A binder for this site on a YqgF/RNase H-like domain-containing protein faces a mixed chemical problem. Greasy leucine, methionine and isoleucine side chains lie among positively charged arginines, and much of the surface is loop, where backbone groups are open to hydrogen bonding. Covering nonpolar surface is generally favorable, whereas taking water away from a polar group carries a cost.

The target sequence is: MNSTCIVAVDPGRAKCGVAVLSATGQVLHQDIIPTEMVGETVDMLMRQHGARSIVIGRGTAADAVMDRLIEFRERSQIITVTERNTTLLARRRYWQDHAPGCLTLLLPAGMRIPPRAVDDYAAIIIGERYLHSNGEQ

We start from a 65-residue minibinder: SKLKKLKIKRLIYELMYITAKKQLSQYVKNNPDISEEEIIYKQSFIKKILNMVFFLDYLIKKEEQ

A model of the two together, with the target as the first chain:
Amino acid sequence: MNSTCIVAVDPGRAKCGVAVLSATGQVLHQDIIPTEMVGETVDMLMRQHGARSIVIGRGTAADAVMDRLIEFRERSQIITVTERNTTLLARRRYWQDHAPGCLTLLLPAGMRIPPRAVDDYAAIIIGERYLHSNGEQ
Amino acid sequence: SKLKKLKIKRLIYELMYITAKKQLSQYVKNNPDISEEEIIYKQSFIKKILNMVFFLDYLIKKEEQ
Repeated sequence: MNSTCIVAVDPGRAKCGVAVLSATGQVLHQDIIPTEMVGETVDMLMRQHGARSIVIGRGTAADAVMDRLIEFRERSQIITVTERNTTLLARRRYWQDHAPGCLTLLLPAGMRIPPRAVDDYAAIIIGERYLHSNGEQ
Repeated sequence: SKLKKLKIKRLIYELMYITAKKQLSQYVKNNPDISEEEIIYKQSFIKKILNMVFFLDYLIKKEEQ
């Protein structure tokens, strides 16, 4: 059975994006959480969804987030993925899920700034990168 | 009809300016990790919109003569 979920994390100093993706890339959960809660939250999500792997983006806050994760999970369960253009793709994904209002549509697509943080969408992009890389094998 | 078209275009650019400025202001306030490079890039775009508003004001005044 190829039904194992993953938990993806967009690390940050103050807040983290978290997402749960199925093996086929379906988003089952997404949230933005305080960084100090990342260990407990990821552990809980892994238990709830039967996930066995954590995928974390490689950023400036990644080491601190890694330290919190290993309090709950084995390092062998944690995979690092390159963070290239994640913010841009996260904003693009936000607008796909949330149709822009008429005033926002006056702006070029690349200049439309979401009304909230999109760290949850960044986590989704990170998880998708991992799944696509492994699917190519 | 020419003057009316200029006034509509000016209104559109003014709305673009107000919207882009509000979005950037909110984003900067809510995102302490944002790079200065990204802020400067977005500000340059907003400045171009404002310059277009000024240019349209000039054209409207010439047309009203």

The structures and binding effects here are computed estimates, still in need of experimental confirmation. Each variant is made from the best design so far, the incumbent, and compared with it.

Engineered into the starting design, the mutation of tyrosine 27 to methionine tightens predicted binding. In the binder's first helix, Tyr27 hydrogen-bonds to target Arg91 and rests against both it and Ile113. Methionine keeps only Ile113, while binder Gln26 and Asp33 gain contact with target Pro115 and Arg13, respectively. Perhaps the slimmer side chain lets its neighbors settle closer. Met27 is carried forward.

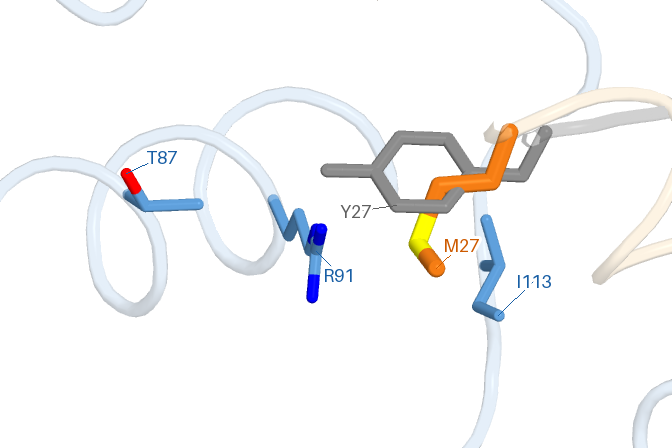
Tyrosine 27 (gray, old) to methionine (orange, new), with target Thr87, Arg91 and Ile113 in blue. Throughout, dashed lines are the polar contacts of just the one model drawn; the description keeps to bonds found in a majority of the models.

I'd call asparagine 30 to glutamine a loser for predicted binding. Binder Asn30 hydrogen-bonds to the backbone of target Pro115 and lies against Arg116, but the variant cannot be placed reliably. Glutamine offers the same amide one carbon farther out, so reach probably matters. Asn30 stays.

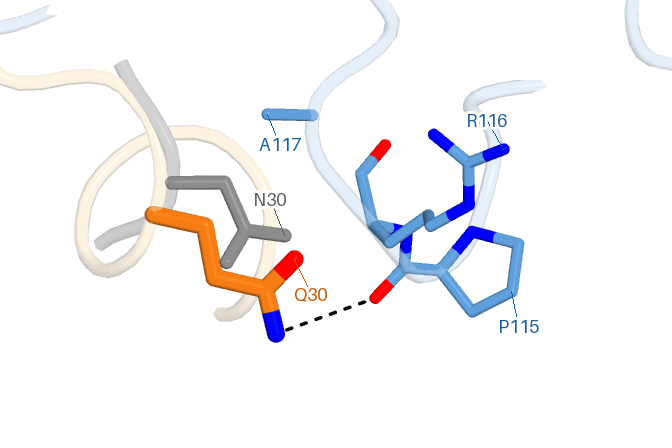
Asparagine 30 to glutamine, beside target Pro115, Arg116 and Ala117.

For aspartate 33 to asparagine, binding is expected to fall sharply. From the binder's loop, Asp33 touches target Arg13 and hydrogen-bonds to its backbone. Asparagine, similar in shape but neutral, yields no convincing complex, which suggests that negative charge helps beside this arginine.

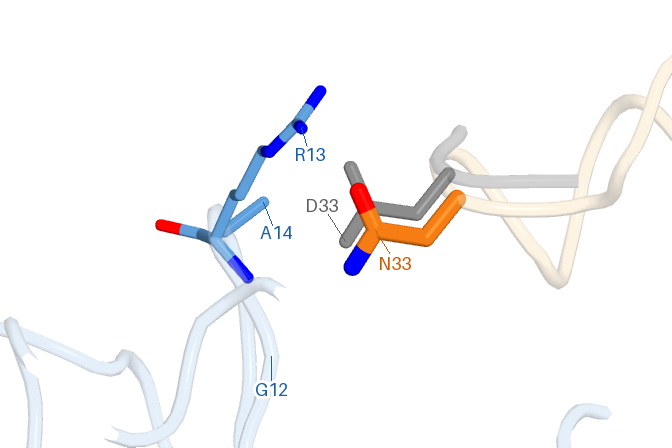
Aspartate 33 to asparagine, overlaid on the earlier pose, with target Gly12, Arg13 and Ala14.

Leucine 15 to phenylalanine sends computed affinity far down. Leu15, in the first helix, nestles against target Leu103 and Leu106, whereas the variant has no dependable binding position. A rigid ring may fit poorly here despite being hydrophobic.

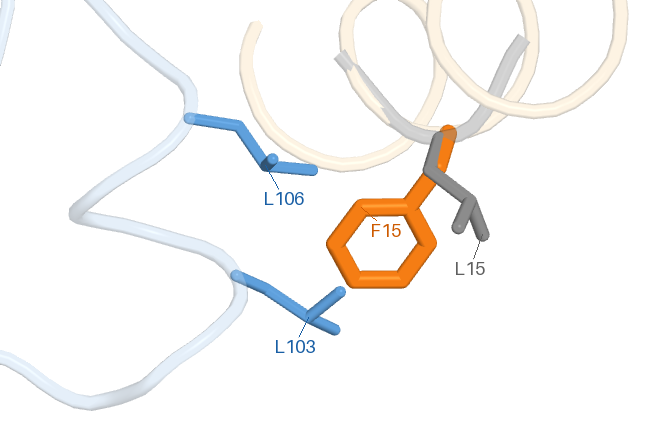
Leucine 15 to phenylalanine, overlaid on the earlier pose, with target Leu103 and Leu106.

When alanine 20 is mutated to arginine, the modelled complex is much weaker. The methyl group of binder Ala20 sits against target Leu107; with arginine, the docking becomes uncertain. A long, charged side chain is probably hard to accommodate on this greasy patch.

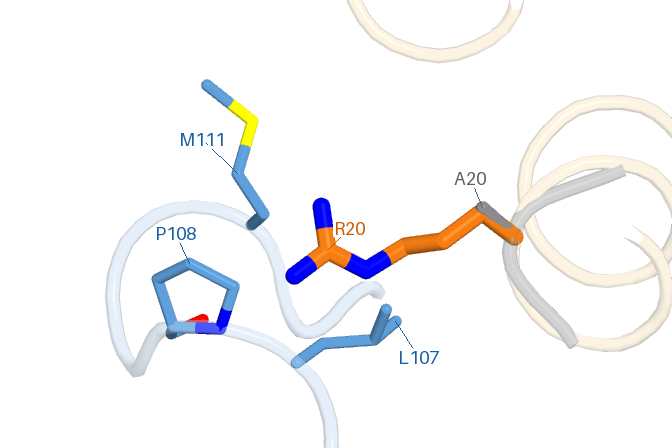
Alanine 20 to arginine, overlaid on the earlier pose, with target Leu107, Pro108 and Met111.

Built into the incumbent, isoleucine 12 to phenylalanine greatly loosens predicted binding. Ile12, in the first helix, only grazes target Leu106, yet the variant finds no reliable placement. So slight a contact does not explain the loss.

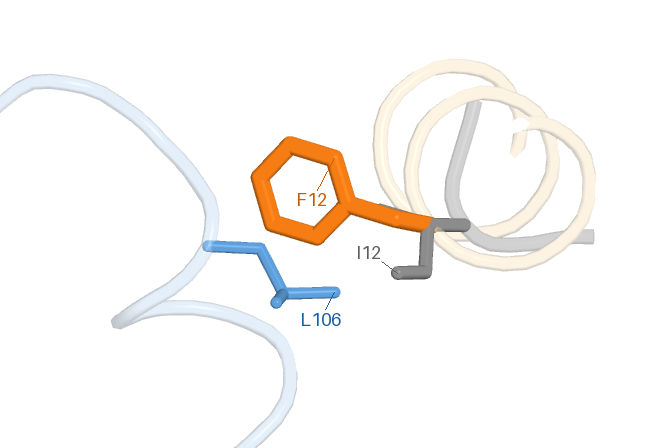
Isoleucine 12 to phenylalanine, near target Leu106.

I'd count phenylalanine 45 to leucine as a loss for modelled binding. From the second helix, Phe45 spans target Leu107, Pro108 and Met111, while leucine reaches only Met111. Binder Gln26 also loses target Pro115, and binder Tyr41 loses Met111. The breadth of the ring seems useful.

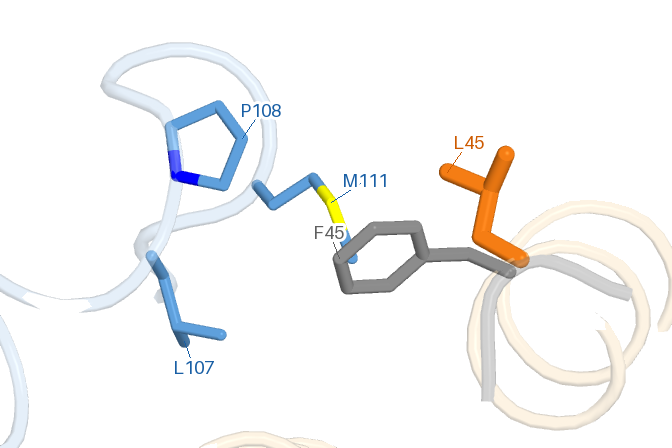
Phenylalanine 45 to leucine, with target Leu107, Pro108 and Met111.

For lysine 42 to tyrosine, binding is expected to rise substantially. Lys42, in the second helix, touches target Ile113 but holds its positive charge near target Arg91. Tyrosine keeps Ile113, lies against target Met111 and hydrogen-bonds to that residue's backbone, while binder Thr19 gains target Leu107. Relief of repulsion and better packing plausibly both contribute. Tyr42 joins Met27 in the incumbent.

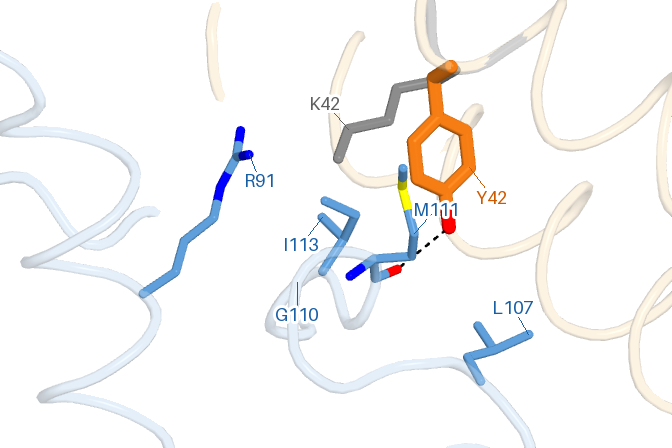
Lysine 42 to tyrosine, among target Arg91, Leu107, Gly110, Met111 and Ile113.

Glutamine 23 to phenylalanine leaves computed affinity about flat. Binder Gln23 hydrogen-bonds to target Thr104 and the backbone of Ile113; the ring instead packs against Thr104, Leu107, Arg112 and Ile113. Binder Gln26 and Asn30 find new hydrogen bonds to the target backbone, but Asn30 and Asp33 give up existing ones, and binder Ala20 leaves Leu107. Gains and losses appear to cancel, and Gln23 stays.

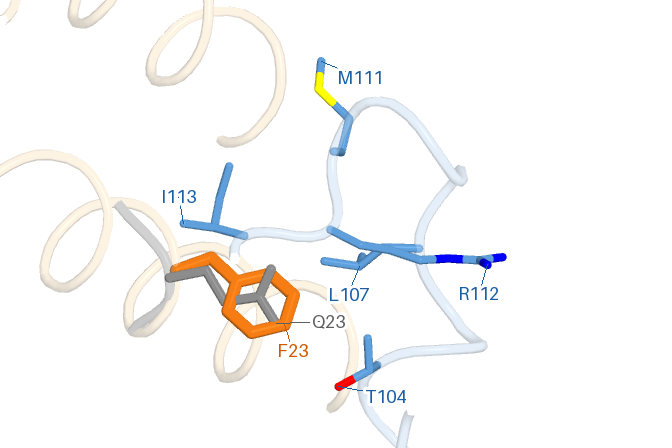
Glutamine 23 to phenylalanine, with target Thr104, Leu107, Met111, Arg112 and Ile113.

When leucine 56 becomes tyrosine, the predicted complex is essentially no different. Neither side chain at this second-helix position makes lasting contact with the target, which may explain the indifference. The incumbent keeps Leu56.

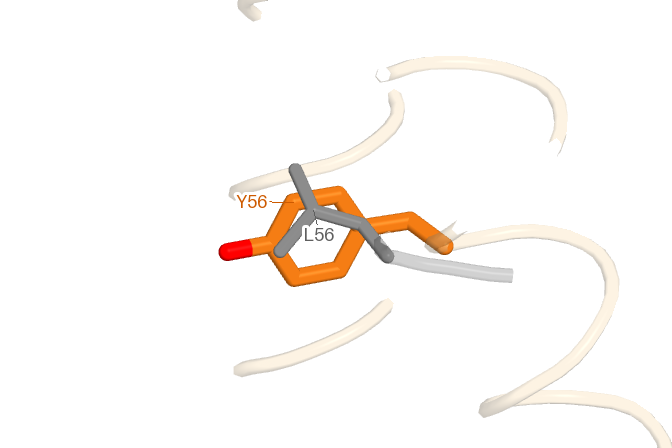
Leucine 56 to tyrosine, with no target residue near enough to draw.

Placed in the incumbent, alanine 20 to methionine greatly weakens predicted binding. Methionine adds target Met111 to alanine's contact with Leu107, but the binder shifts. Binder Met27 picks up target Pro114 and Arg116, and binder Asn31 bonds to target Lys15, while binder Thr19 loses Leu107 and binder Asn30 loses target Lys15 and Ala117. Together with the arginine result, this suggests that position 20 must stay small.

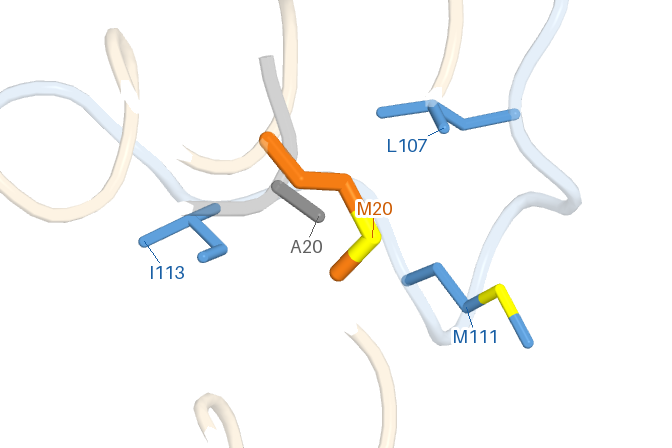
Alanine 20 to methionine, beside target Leu107, Met111 and Ile113.

I'd call glutamate 38 to isoleucine a heavy loser for predicted binding. Glu38, in the second helix, forms a salt bridge with target Arg91, whereas isoleucine has no persistent partner on the target. Binder Tyr42 also switches its hydrogen bond from the Met111 backbone to Arg91. The acid may therefore both satisfy the arginine and free the tyrosine to engage the loop.

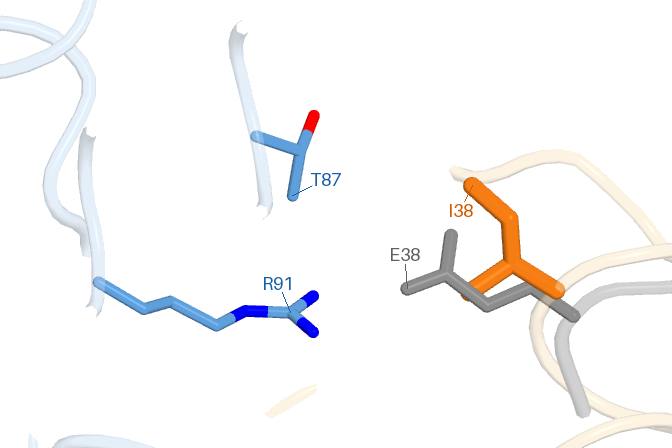
Glutamate 38 to isoleucine, near target Thr87 and Arg91.

For aspartate 33 to glutamate, binding is expected to hold about level. Glutamate preserves the packing and backbone hydrogen bond with target Arg13 and also touches target Gly12. Set beside asparagine, it suggests that charge matters more than length here. Asp33 is retained.

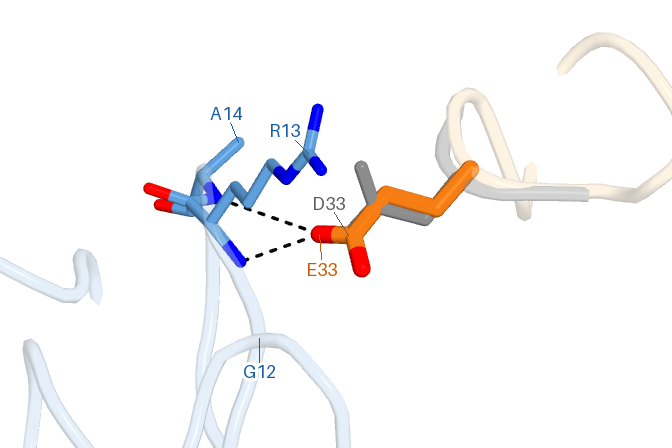
Aspartate 33 to glutamate, with target Gly12, Arg13 and Ala14.

Returning methionine 27 to tyrosine drives computed affinity steeply down. Tyrosine keeps target Ile113 and regains its hydrogen bond to Arg91, which now bonds to binder Tyr42 too. However, binder Thr19 loses target Leu107, and binder Asn30 loses target Arg116 and Ala117. The added hydrogen bonds apparently fail to repay the lost packing.

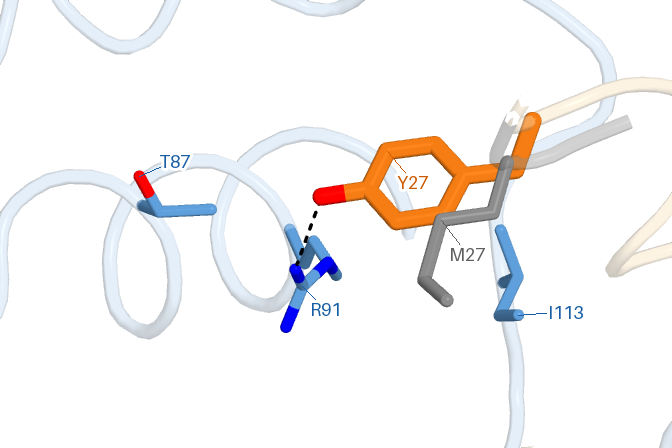
Methionine 27 to tyrosine, with target Thr87, Arg91 and Ile113.

When isoleucine 12 is changed to aspartate, the modelled complex is far weaker. The light touch on target Leu106 gives way to an uncertain docking. As with phenylalanine, the contacts leave this unexplained, although Ile12 might support the binder's own structure.

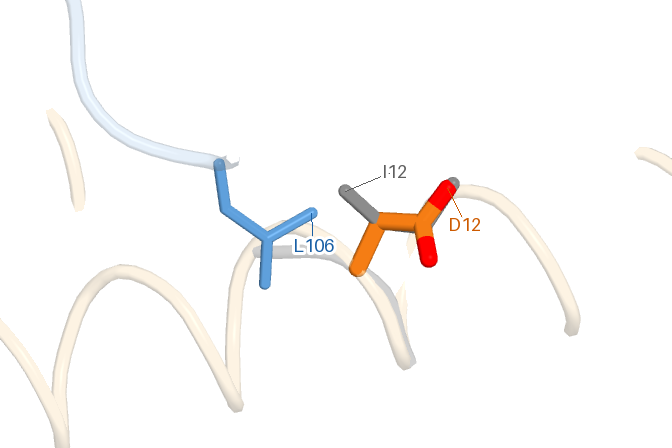
Isoleucine 12 to aspartate, near target Leu106.

Engineered into the incumbent that now carries Tyr42, phenylalanine 45 to leucine again loosens predicted binding. Leucine keeps target Met111 but gives up Leu107 and Pro108. Binder Ile49 replaces binder Tyr41 against Met111, seemingly without making up for the missing ring.

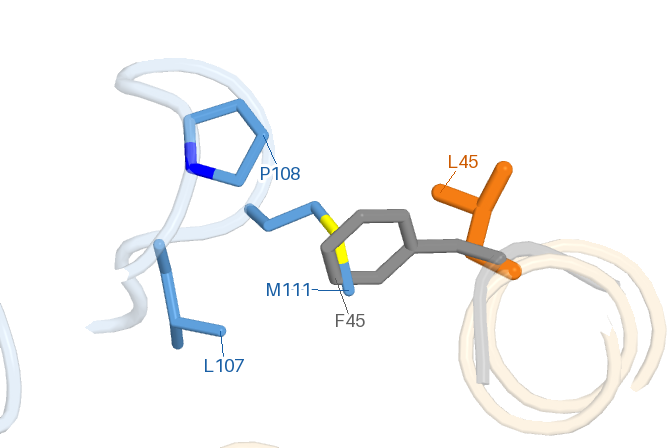
Phenylalanine 45 to leucine, beside target Leu107, Pro108 and Met111.

For tyrosine 42 to arginine, binding is expected to fall a long way. Arginine keeps target Ile113 and bonds to the backbone of target Gly110, but abandons Met111, while binder Thr19 loses Leu107. Positive charge again sits near Arg91, supporting the idea that repulsion hampers lysine too. Tyr42 stays.

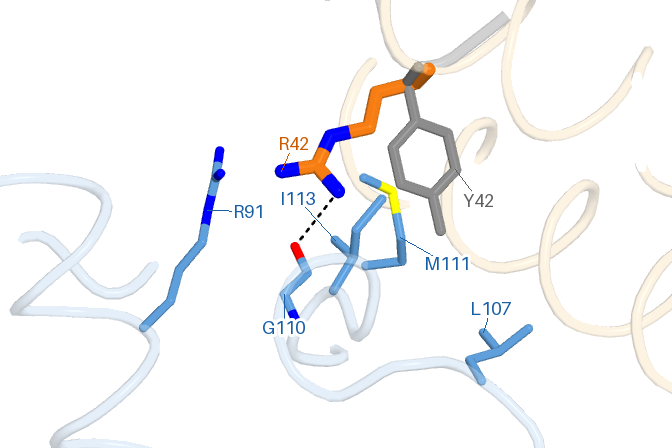
Tyrosine 42 to arginine, among target Arg91, Leu107, Gly110, Met111 and Ile113.

The best design overall combines tyrosine 27 to methionine with lysine 42 to tyrosine. Its interface is modelled with confidence, and it is predicted to bind far better than the start.

Its sequence is: SKLKKLKIKRLIYELMYITAKKQLSQMVKNNPDISEEEIIYYQSFIKKILNMVFFLDYLIKKEEQ

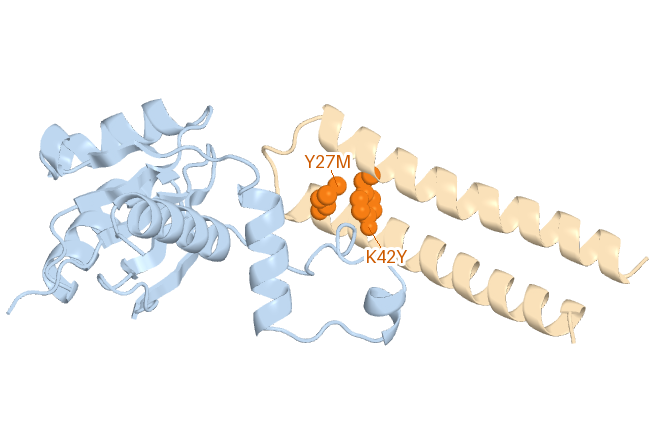
The final complex, with the target pale blue, the binder pale orange, and the side chains of binder Met27 and Tyr42 as orange spheres.

Against this target, the predictions favor a closely fitted, largely nonpolar face. Binder Leu15, Met16, Thr19 and Ala20 cover the target's leucines 103, 106 and 107, with a small side chain preferred at 20. Aromatic binder residues at 41, 42 and 45 gather around target Met111, and methionine outperforms tyrosine at binder position 27, beside target Ile113.

Around that face, they favor an acid at binder position 38 for target Arg91, either acid at 33 for target Arg13, and the short amide of binder Asn30 for the target backbone. Binder position 23 accepts glutamine's hydrogen bonds or phenylalanine's packing. The binder changes they warn against are positive charge at 42, bulk at 20, phenylalanine at 15, phenylalanine or aspartate at 12, shrinking the ring at 45 to leucine, and loss of negative charge at 33 or 38.